# An antibody Fv against a potassium channel tetramerization domain protein

The target, a K channel tetramerization domain-containing protein from Bilateria: MSEERSMVNVLVNVCRFSTSRNTLLWDKSSFFSVLLSGRIPSCKDEEGAYFIDRDPTVFAFILNYLRTGELNLVGIDPVTLKNEAQFYGLDSLGF

The starting antibody Fv: VH: QVQLQQPGTELVKPGASVKLSCKASGYTFTKSNSHWVKQRPGQGLEWIGHIHADRGYINYNEKFKRMATLTVDKSSSTAYMQLSSLTSEDSAVYYCARTSEKIPIAMYYWGQGTSVTVSS VL: EIQMTQTTSSLSASLGDRVTISCRASQDISKVLNWYQQKPDGTVKLLIYYTDKLASGVPSRFSGSGSGTDYSLTISNLEQEDIATYFCQQVYNSQRTFGGGTKLEIK

In silico complex, binder last:
């Protein structure tokens, strides 16, 4: 089975997100590259979802950007998004 | 140094189609968006749409959705825009532009534009 | 639909002047606004992104400001090479709307 298409579950606060490994790893400099590497300890729930103690509303915008490469800022404060992008180490999402 | 090469002129007949090219060099073609912009003589800039080379995601301005088709050829680092069913109102300069790797909100690099003339 | 209005279509100024070009959005765009310069030969380049951030290689005499619906581009110490048309663009939503442009001429 290709690891690139395997499903990854992420629990951000109380919100569960499912996506592909390929989507999360699109930016090689990101927090997700380290998280999915297995080289450092990660917090997981009983079902294996990676836990992230951050704002899930902002994470939804981050994930959509990773999926599409499009940045639509309607409904989010751009400064808040920028600060969260820095936490996730997203070099490609600067402004 | 990012450079975007566009042909200088295209002559087409009404009702025909044209496929405009934009070849990028110096570069990370797959990690940024290719944008297209129209400018009629003596007029302002209109955004047509963009395509992300790596993701394949395409977004069009509704005004151009029925006549413009965006594609990319990753192996040649070339973006294309096909314009169909051309009329005299489509005579314009068409620019390609690209975002940088780190600033997705701005058209950072621009081609010199292709002047398309539609005449009977 | 977000509309961008540059009410001044043409502006004349003298070398050394400080000029300000205005751009108004039809709704709050949260500072997600760019400025572009188009030289008379048709060459276009990015000047400013995100209201006030200078693009690489842009002289510091260019600056941007604004918030909400009202934005401006300021050119200090006007030089001959600044003869151009200046366009704002919102990128708050995916429509990426340009203003109508302001043509700057030297007296």

The site comprised Trp26 and its neighbours, the helix and loop from Tyr65 to Val79, and the tail ending at Phe95. Antibody residues are marked heavy or light and numbered sequentially along each chain; unmarked residues are the target's. All structures and binding effects here were model predictions, and experiments might show otherwise. Each variant was compared with the baseline, the best design up to that point.

## The surface from Leu73 to Phe95

The first variant combined heavy I105R, light Y50V and light Y92N. Heavy Ile105 had touched Phe95, light Tyr50 had touched Pro78 and Phe95, and light Tyr92 had lain against Leu73 and Val74. Predicted binding was much weaker, with no reliable pose. Lost hydrophobic packing was a plausible cause, though no single edit could be blamed.

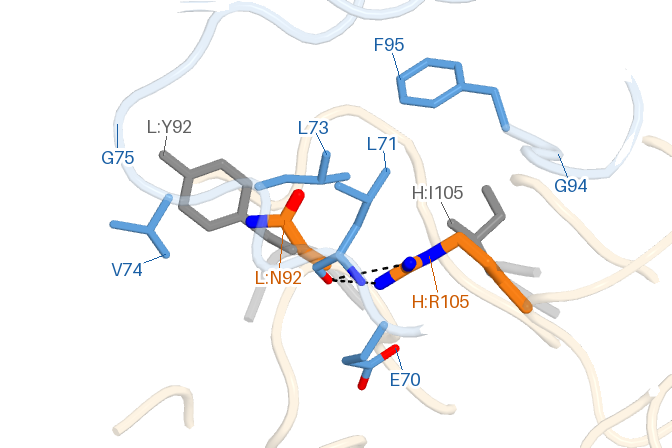
Light Y92N and heavy I105R near Leu73, Val74 and Phe95, with old side chains gray, new ones orange and target residues blue. Throughout, dashed lines are the polar contacts of just the one model drawn; the discussion ignores those that don't recur across predictions.

Heavy I103D replaced an isoleucine that only grazed Gly94. The edit was expected to reduce affinity. The model could not place this variant confidently, so contacts offered no explanation.

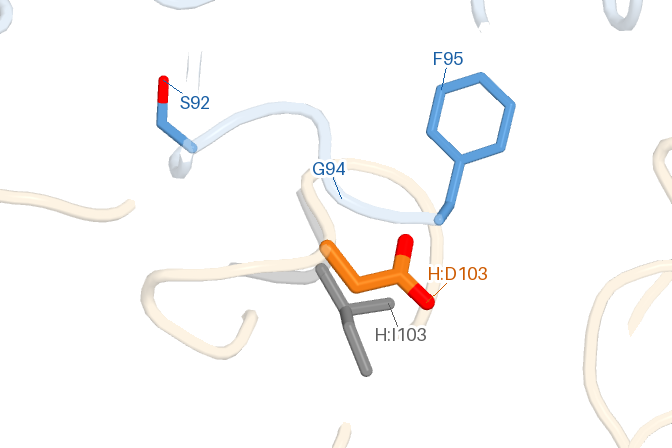
Heavy I103D near Ser92, Gly94 and Phe95.

Light S30I enlarged a serine resting on Pro78. The variant came out behind in the prediction. Light Ile30 still met Pro78 and heavy His50 gained a hydrogen bond to Glu70, but light Val32 lost its Pro78 contact. The branched side chain may have disturbed its neighbour.

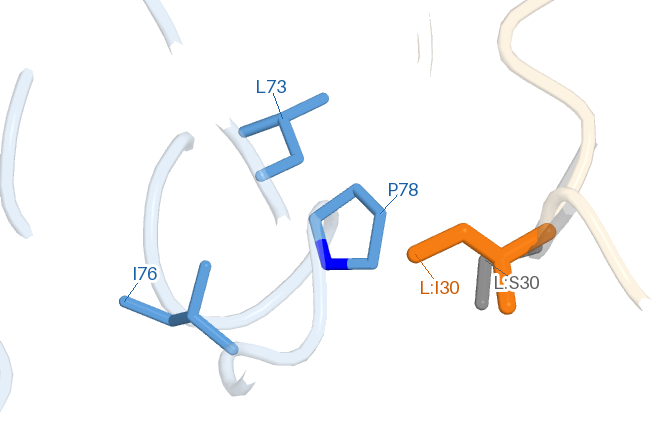
Light S30I near Leu73, Ile76 and Pro78.

Heavy I103N and I105R altered the isoleucines beside Gly94 and Phe95, respectively. Predicted binding was greatly reduced, and the pose was uncertain. Both variants carrying heavy Arg105 had fared badly, suggesting that a charge suited Phe95 poorly, although that edit was never tested alone.

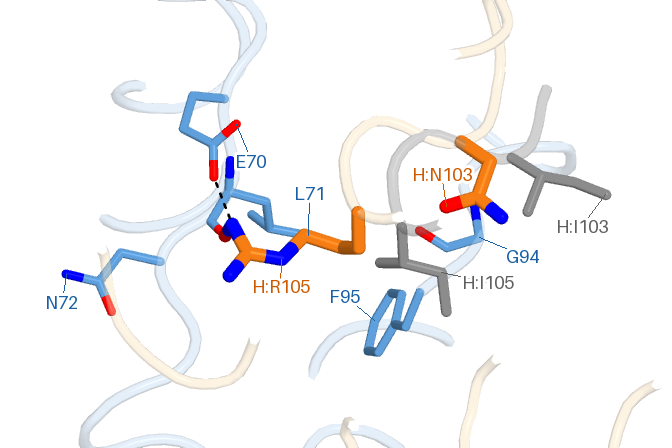
Heavy I105R and I103N near Leu71, Gly94 and Phe95.

## From Trp26 across to Pro78

Heavy R55K and Y57H were joined by light S30Y, beside Pro78. Heavy Arg55 had contacted Trp26, Thr68 and the Leu66 backbone, while heavy Tyr57 had touched Thr68 and hydrogen-bonded to Glu70. Predicted binding was stronger, and this variant became the baseline. All three positions kept their contacts, heavy Lys55 added Arg67, and heavy Lys31 reached Trp26, while light Tyr49 left Phe95. A closer fit around Trp26 may have helped, but the edits' contributions could not be separated.

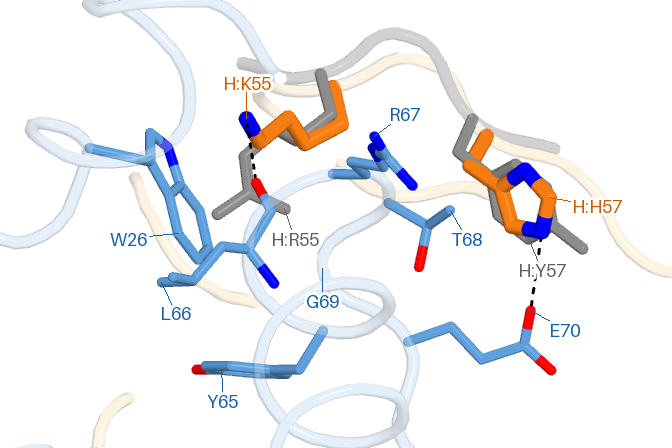
Heavy R55K and Y57H near Trp26, Leu66, Thr68 and Glu70.

The next variant carried heavy N33D, light Y30R and light V32S. Heavy Asn33 had hydrogen-bonded to the Gly69 backbone; both light residues had touched Pro78, and light Val32 also Leu73. It was expected to be a far weaker binder and lacked a dependable pose. Aspartate cannot donate a hydrogen bond as asparagine does, and the polar light-chain replacements probably matched their hydrophobic partners poorly.

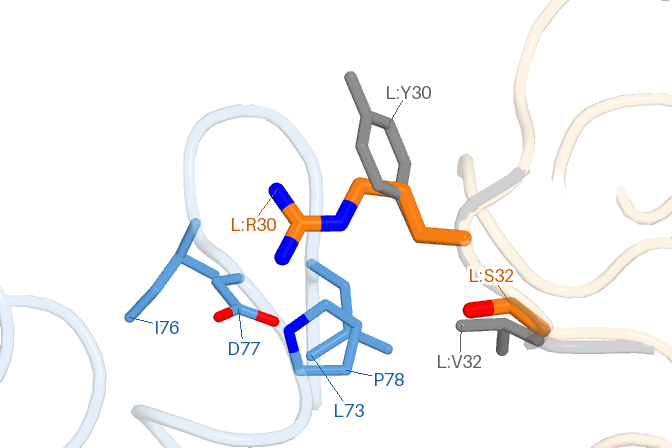
Light V32S and Y30R, overlaid on the baseline's pose, near Leu73 and Pro78.

Heavy K55M, heavy P104I and light V32W changed residues that had contacted Trp26 and Leu66 to Thr68, Leu93, and Leu73 and Pro78, respectively. The variant fell far behind in the prediction, with no trustworthy placement. A lost hydrogen bond, an altered loop shape or crowding by tryptophan could each have contributed.

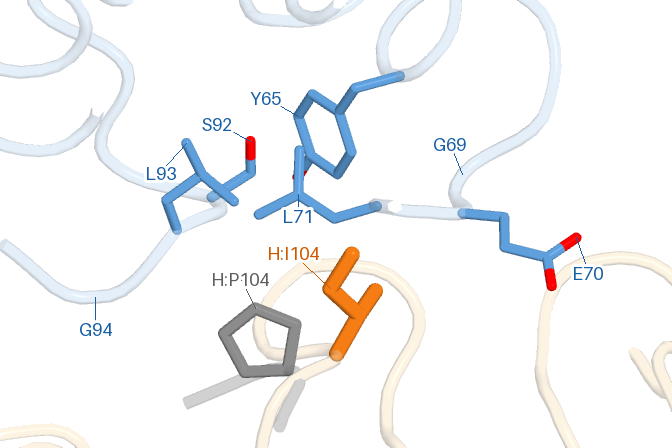
Heavy P104I near Leu71, Ser92 and Leu93.

Heavy H52N replaced a histidine lying against Trp26 and Gly69, and light N93S an asparagine that brushed Val74. Predicted binding was improved, and both edits were kept. Neither new residue made much contact. Instead, heavy Asp54 settled against Trp26, heavy Asn59 met Glu70, and light Tyr92 gained a hydrogen bond to the Leu73 backbone, while light Tyr50 lost Pro78. Smaller side chains may have let their neighbours approach.

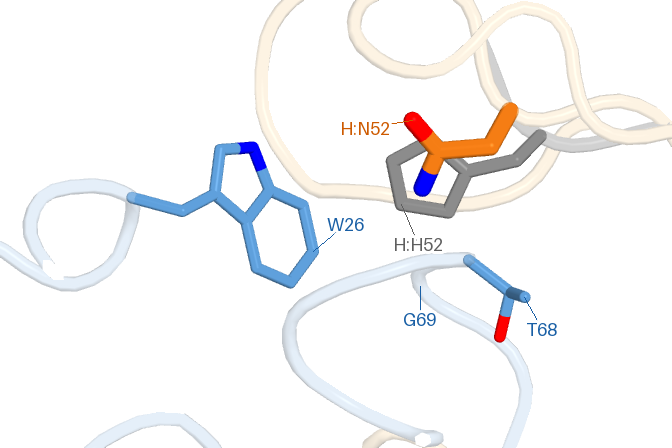
Heavy H52N near Trp26, Thr68 and Gly69.

## Heavy CDR3 and the target's tail

Heavy K102I changed a lysine whose backbone hydrogen-bonded to that of Gly94. Predicted binding was essentially unchanged, and the lysine stayed. Isoleucine made the same bond, which suggested that the side chain mattered little.

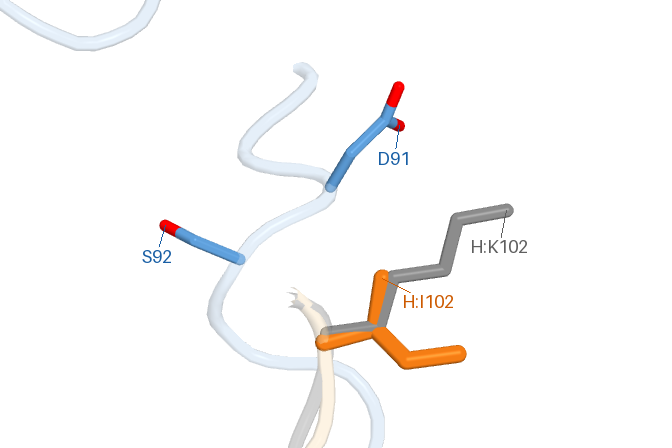
Heavy K102I near Asp91 and Ser92.

Heavy I103D was tried again, with the isoleucine now skimming Ser92 and Gly94. This time it was expected to enhance affinity, and it entered the baseline. Heavy Asp103 lay against Phe95, heavy Pro104 reached Leu71, and hydrogen bonds appeared from light Tyr92 to the Ile76 backbone and from the light Ser94 backbone to Asn72. The edit's value evidently depended on the intervening changes, perhaps through how the whole Fv was seated.

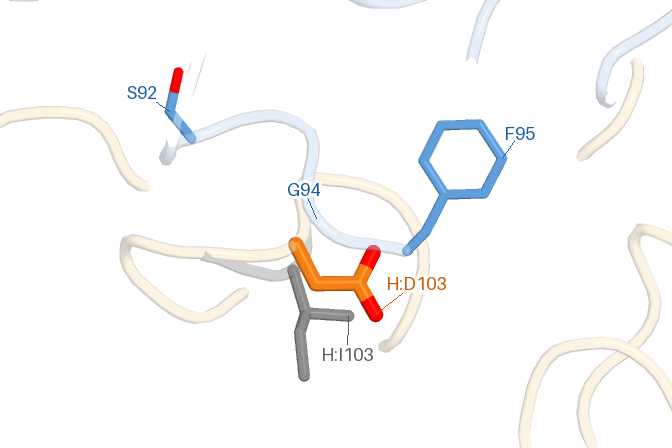
Heavy I103D near Ser92, Gly94 and Phe95.

Heavy N59D and D103W replaced a hydrogen-bonding partner of Glu70 and the aspartate on Phe95. Predicted binding was weaker. Heavy Trp103 still touched Phe95, but heavy Asp59 put a negative charge beside Glu70. Although light Arg96 gained a salt bridge to Glu70, heavy His57 lost that residue and heavy Lys102 lost its Gly94 bond. Repulsion, added bulk or both may have been responsible.

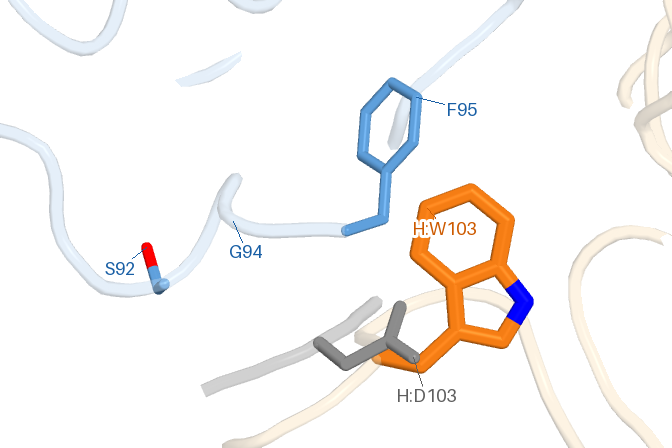
Heavy D103W near Ser92, Gly94 and Phe95.

## Heavy CDR2 and the stretch from Leu66 to Glu70

Heavy N33S and K55E changed the residues that hydrogen-bonded to the Gly69 and Leu66 backbones. The pair was expected to reduce affinity sharply. Heavy Ser33 scarcely reached Gly69, and heavy Glu55 bonded to Trp26 but abandoned Leu66, Arg67 and Thr68. Heavy Lys31 also lost its contacts, and heavy His57 its Glu70 bond. Serine was probably too short, and glutamate could not donate a hydrogen bond to a backbone carbonyl.

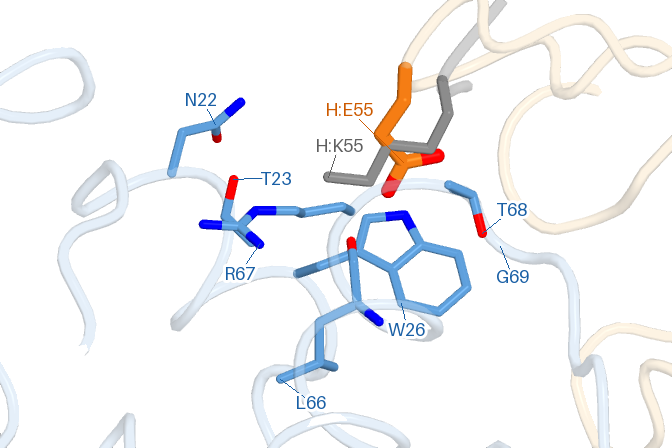
Heavy K55E near Trp26, Leu66, Arg67 and Thr68.

Heavy K55R, H57Y and D103I restored three starting residues, at positions then contacting Trp26 and Leu66 to Thr68, Thr68 and Glu70, and Phe95, respectively. Predicted binding was reduced. Heavy Arg55 added a bond to Asn22, but heavy Tyr57 made none to Glu70, and heavy Ile103 left Phe95. The Leu71 and Asn72 contacts that had arrived with heavy Asp103 also vanished, so that reversal may explain part of the decline.

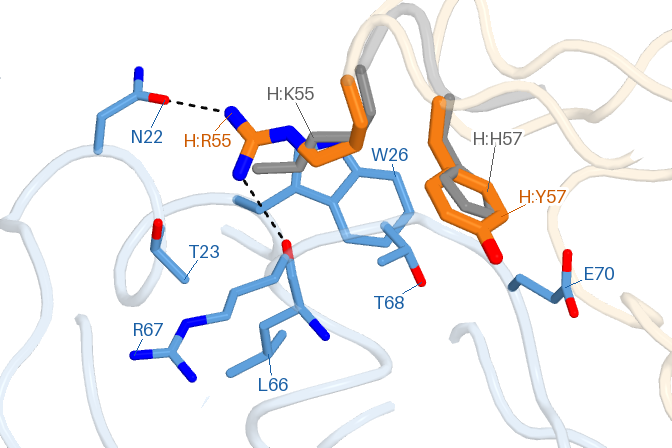
Heavy K55R and H57Y near Asn22, Trp26, Leu66 and Glu70.

## Light CDR3 and the edges of the site

Light Y92S shortened a tyrosine that packed against Leu73, Val74 and Pro78 and hydrogen-bonded along the backbone from Leu73 to Ile76. This lone edit left predicted binding far weaker and the pose unresolved. Serine presumably could replace neither the ring's surface nor the reach of its hydroxyl.

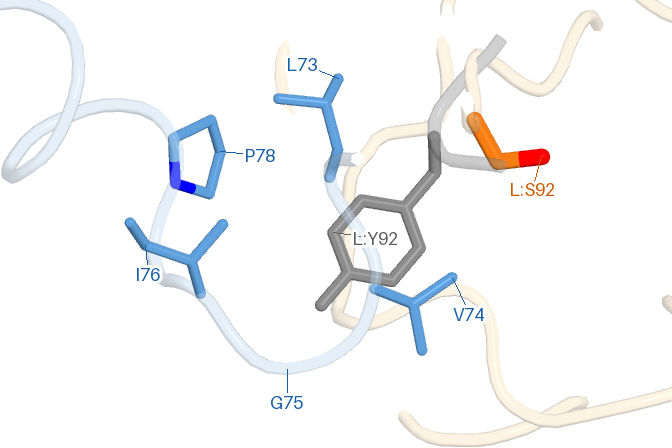
Light Y92S near Leu73, Val74, Ile76 and Pro78.

Light Y50L and S94G altered a tyrosine on Phe95 and a serine hydrogen-bonded to Glu70 and Asn72. The variant was expected to be a much weaker binder. Light Leu50 kept Phe95, but light Gly94 lost both bonds and heavy Ile105 slipped off Phe95. Losing the hydroxyl and loosening the loop may have contributed, though the leucine could not be excluded.

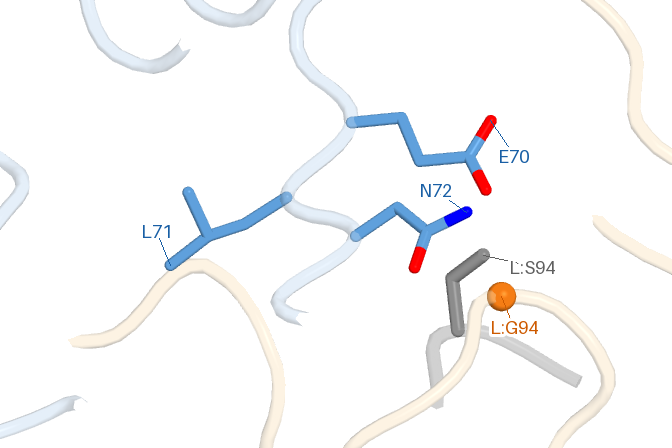
Light S94G near Glu70, Leu71 and Asn72.

Light S94D changed only that serine beside Glu70 and Asn72. It came out behind in the prediction. The aspartate still touched both residues but bonded to neither, and its charge probably repelled Glu70.

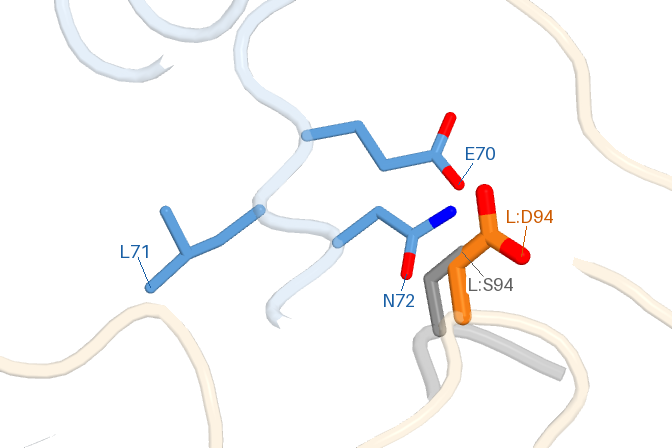
Light S94D near Glu70, Leu71 and Asn72.

Heavy K31Y replaced a lysine resting on Trp26 and Asp27. Predicted binding was about the same, so the baseline stood. Tyrosine kept those contacts, reached Ser92 and bonded to the Trp26 and Lys28 backbones. These additions may merely have offset the loss of a positive charge near Asp27.

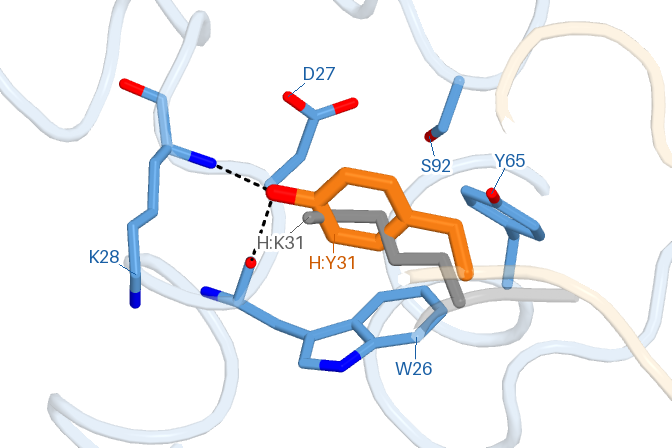
Heavy K31Y near Trp26, Asp27, Lys28 and Ser92.

## The interface as a whole

The best design carried heavy H52N, R55K, Y57H and I103D with light S30Y and N93S. Its pose was confidently modelled, and its predicted binding was far stronger than at the start.

Its sequence: VH: QVQLQQPGTELVKPGASVKLSCKASGYTFTKSNSHWVKQRPGQGLEWIGHINADKGHINYNEKFKRMATLTVDKSSSTAYMQLSSLTSEDSAVYYCARTSEKDPIAMYYWGQGTSVTVSS VL: EIQMTQTTSSLSASLGDRVTISCRASQDIYKVLNWYQQKPDGTVKLLIYYTDKLASGVPSRFSGSGSGTDYSLTISNLEQEDIATYFCQQVYSSQRTFGGGTKLEIK

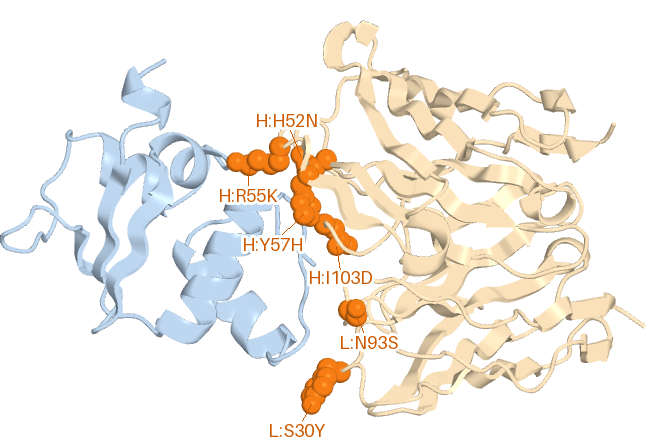
The final complex, with the target pale blue, the binder pale orange and side chains that differ from the start as orange spheres.

The predictions favored tyrosine at light 92, spanning Leu73 to Pro78, and a small, neutral hydrogen-bond donor at light 94 beside Glu70. Evidence from combined edits also favored donors at heavy 33 and 55 for the Gly69 and Leu66 backbones, histidine and asparagine at heavy 57 and 59 for Glu70, and hydrophobic packing from heavy 104 and 105 and light 30, 32 and 50 against Leu71, Leu73, Pro78, Leu93 and Phe95.

Aspartate at heavy 103 was favored only after other edits were in place, while heavy 31 and 102 each tolerated a very different side chain. The predictions argued against negative charge beside Glu70, removing donors to the target's backbone, and shrinking light Tyr92.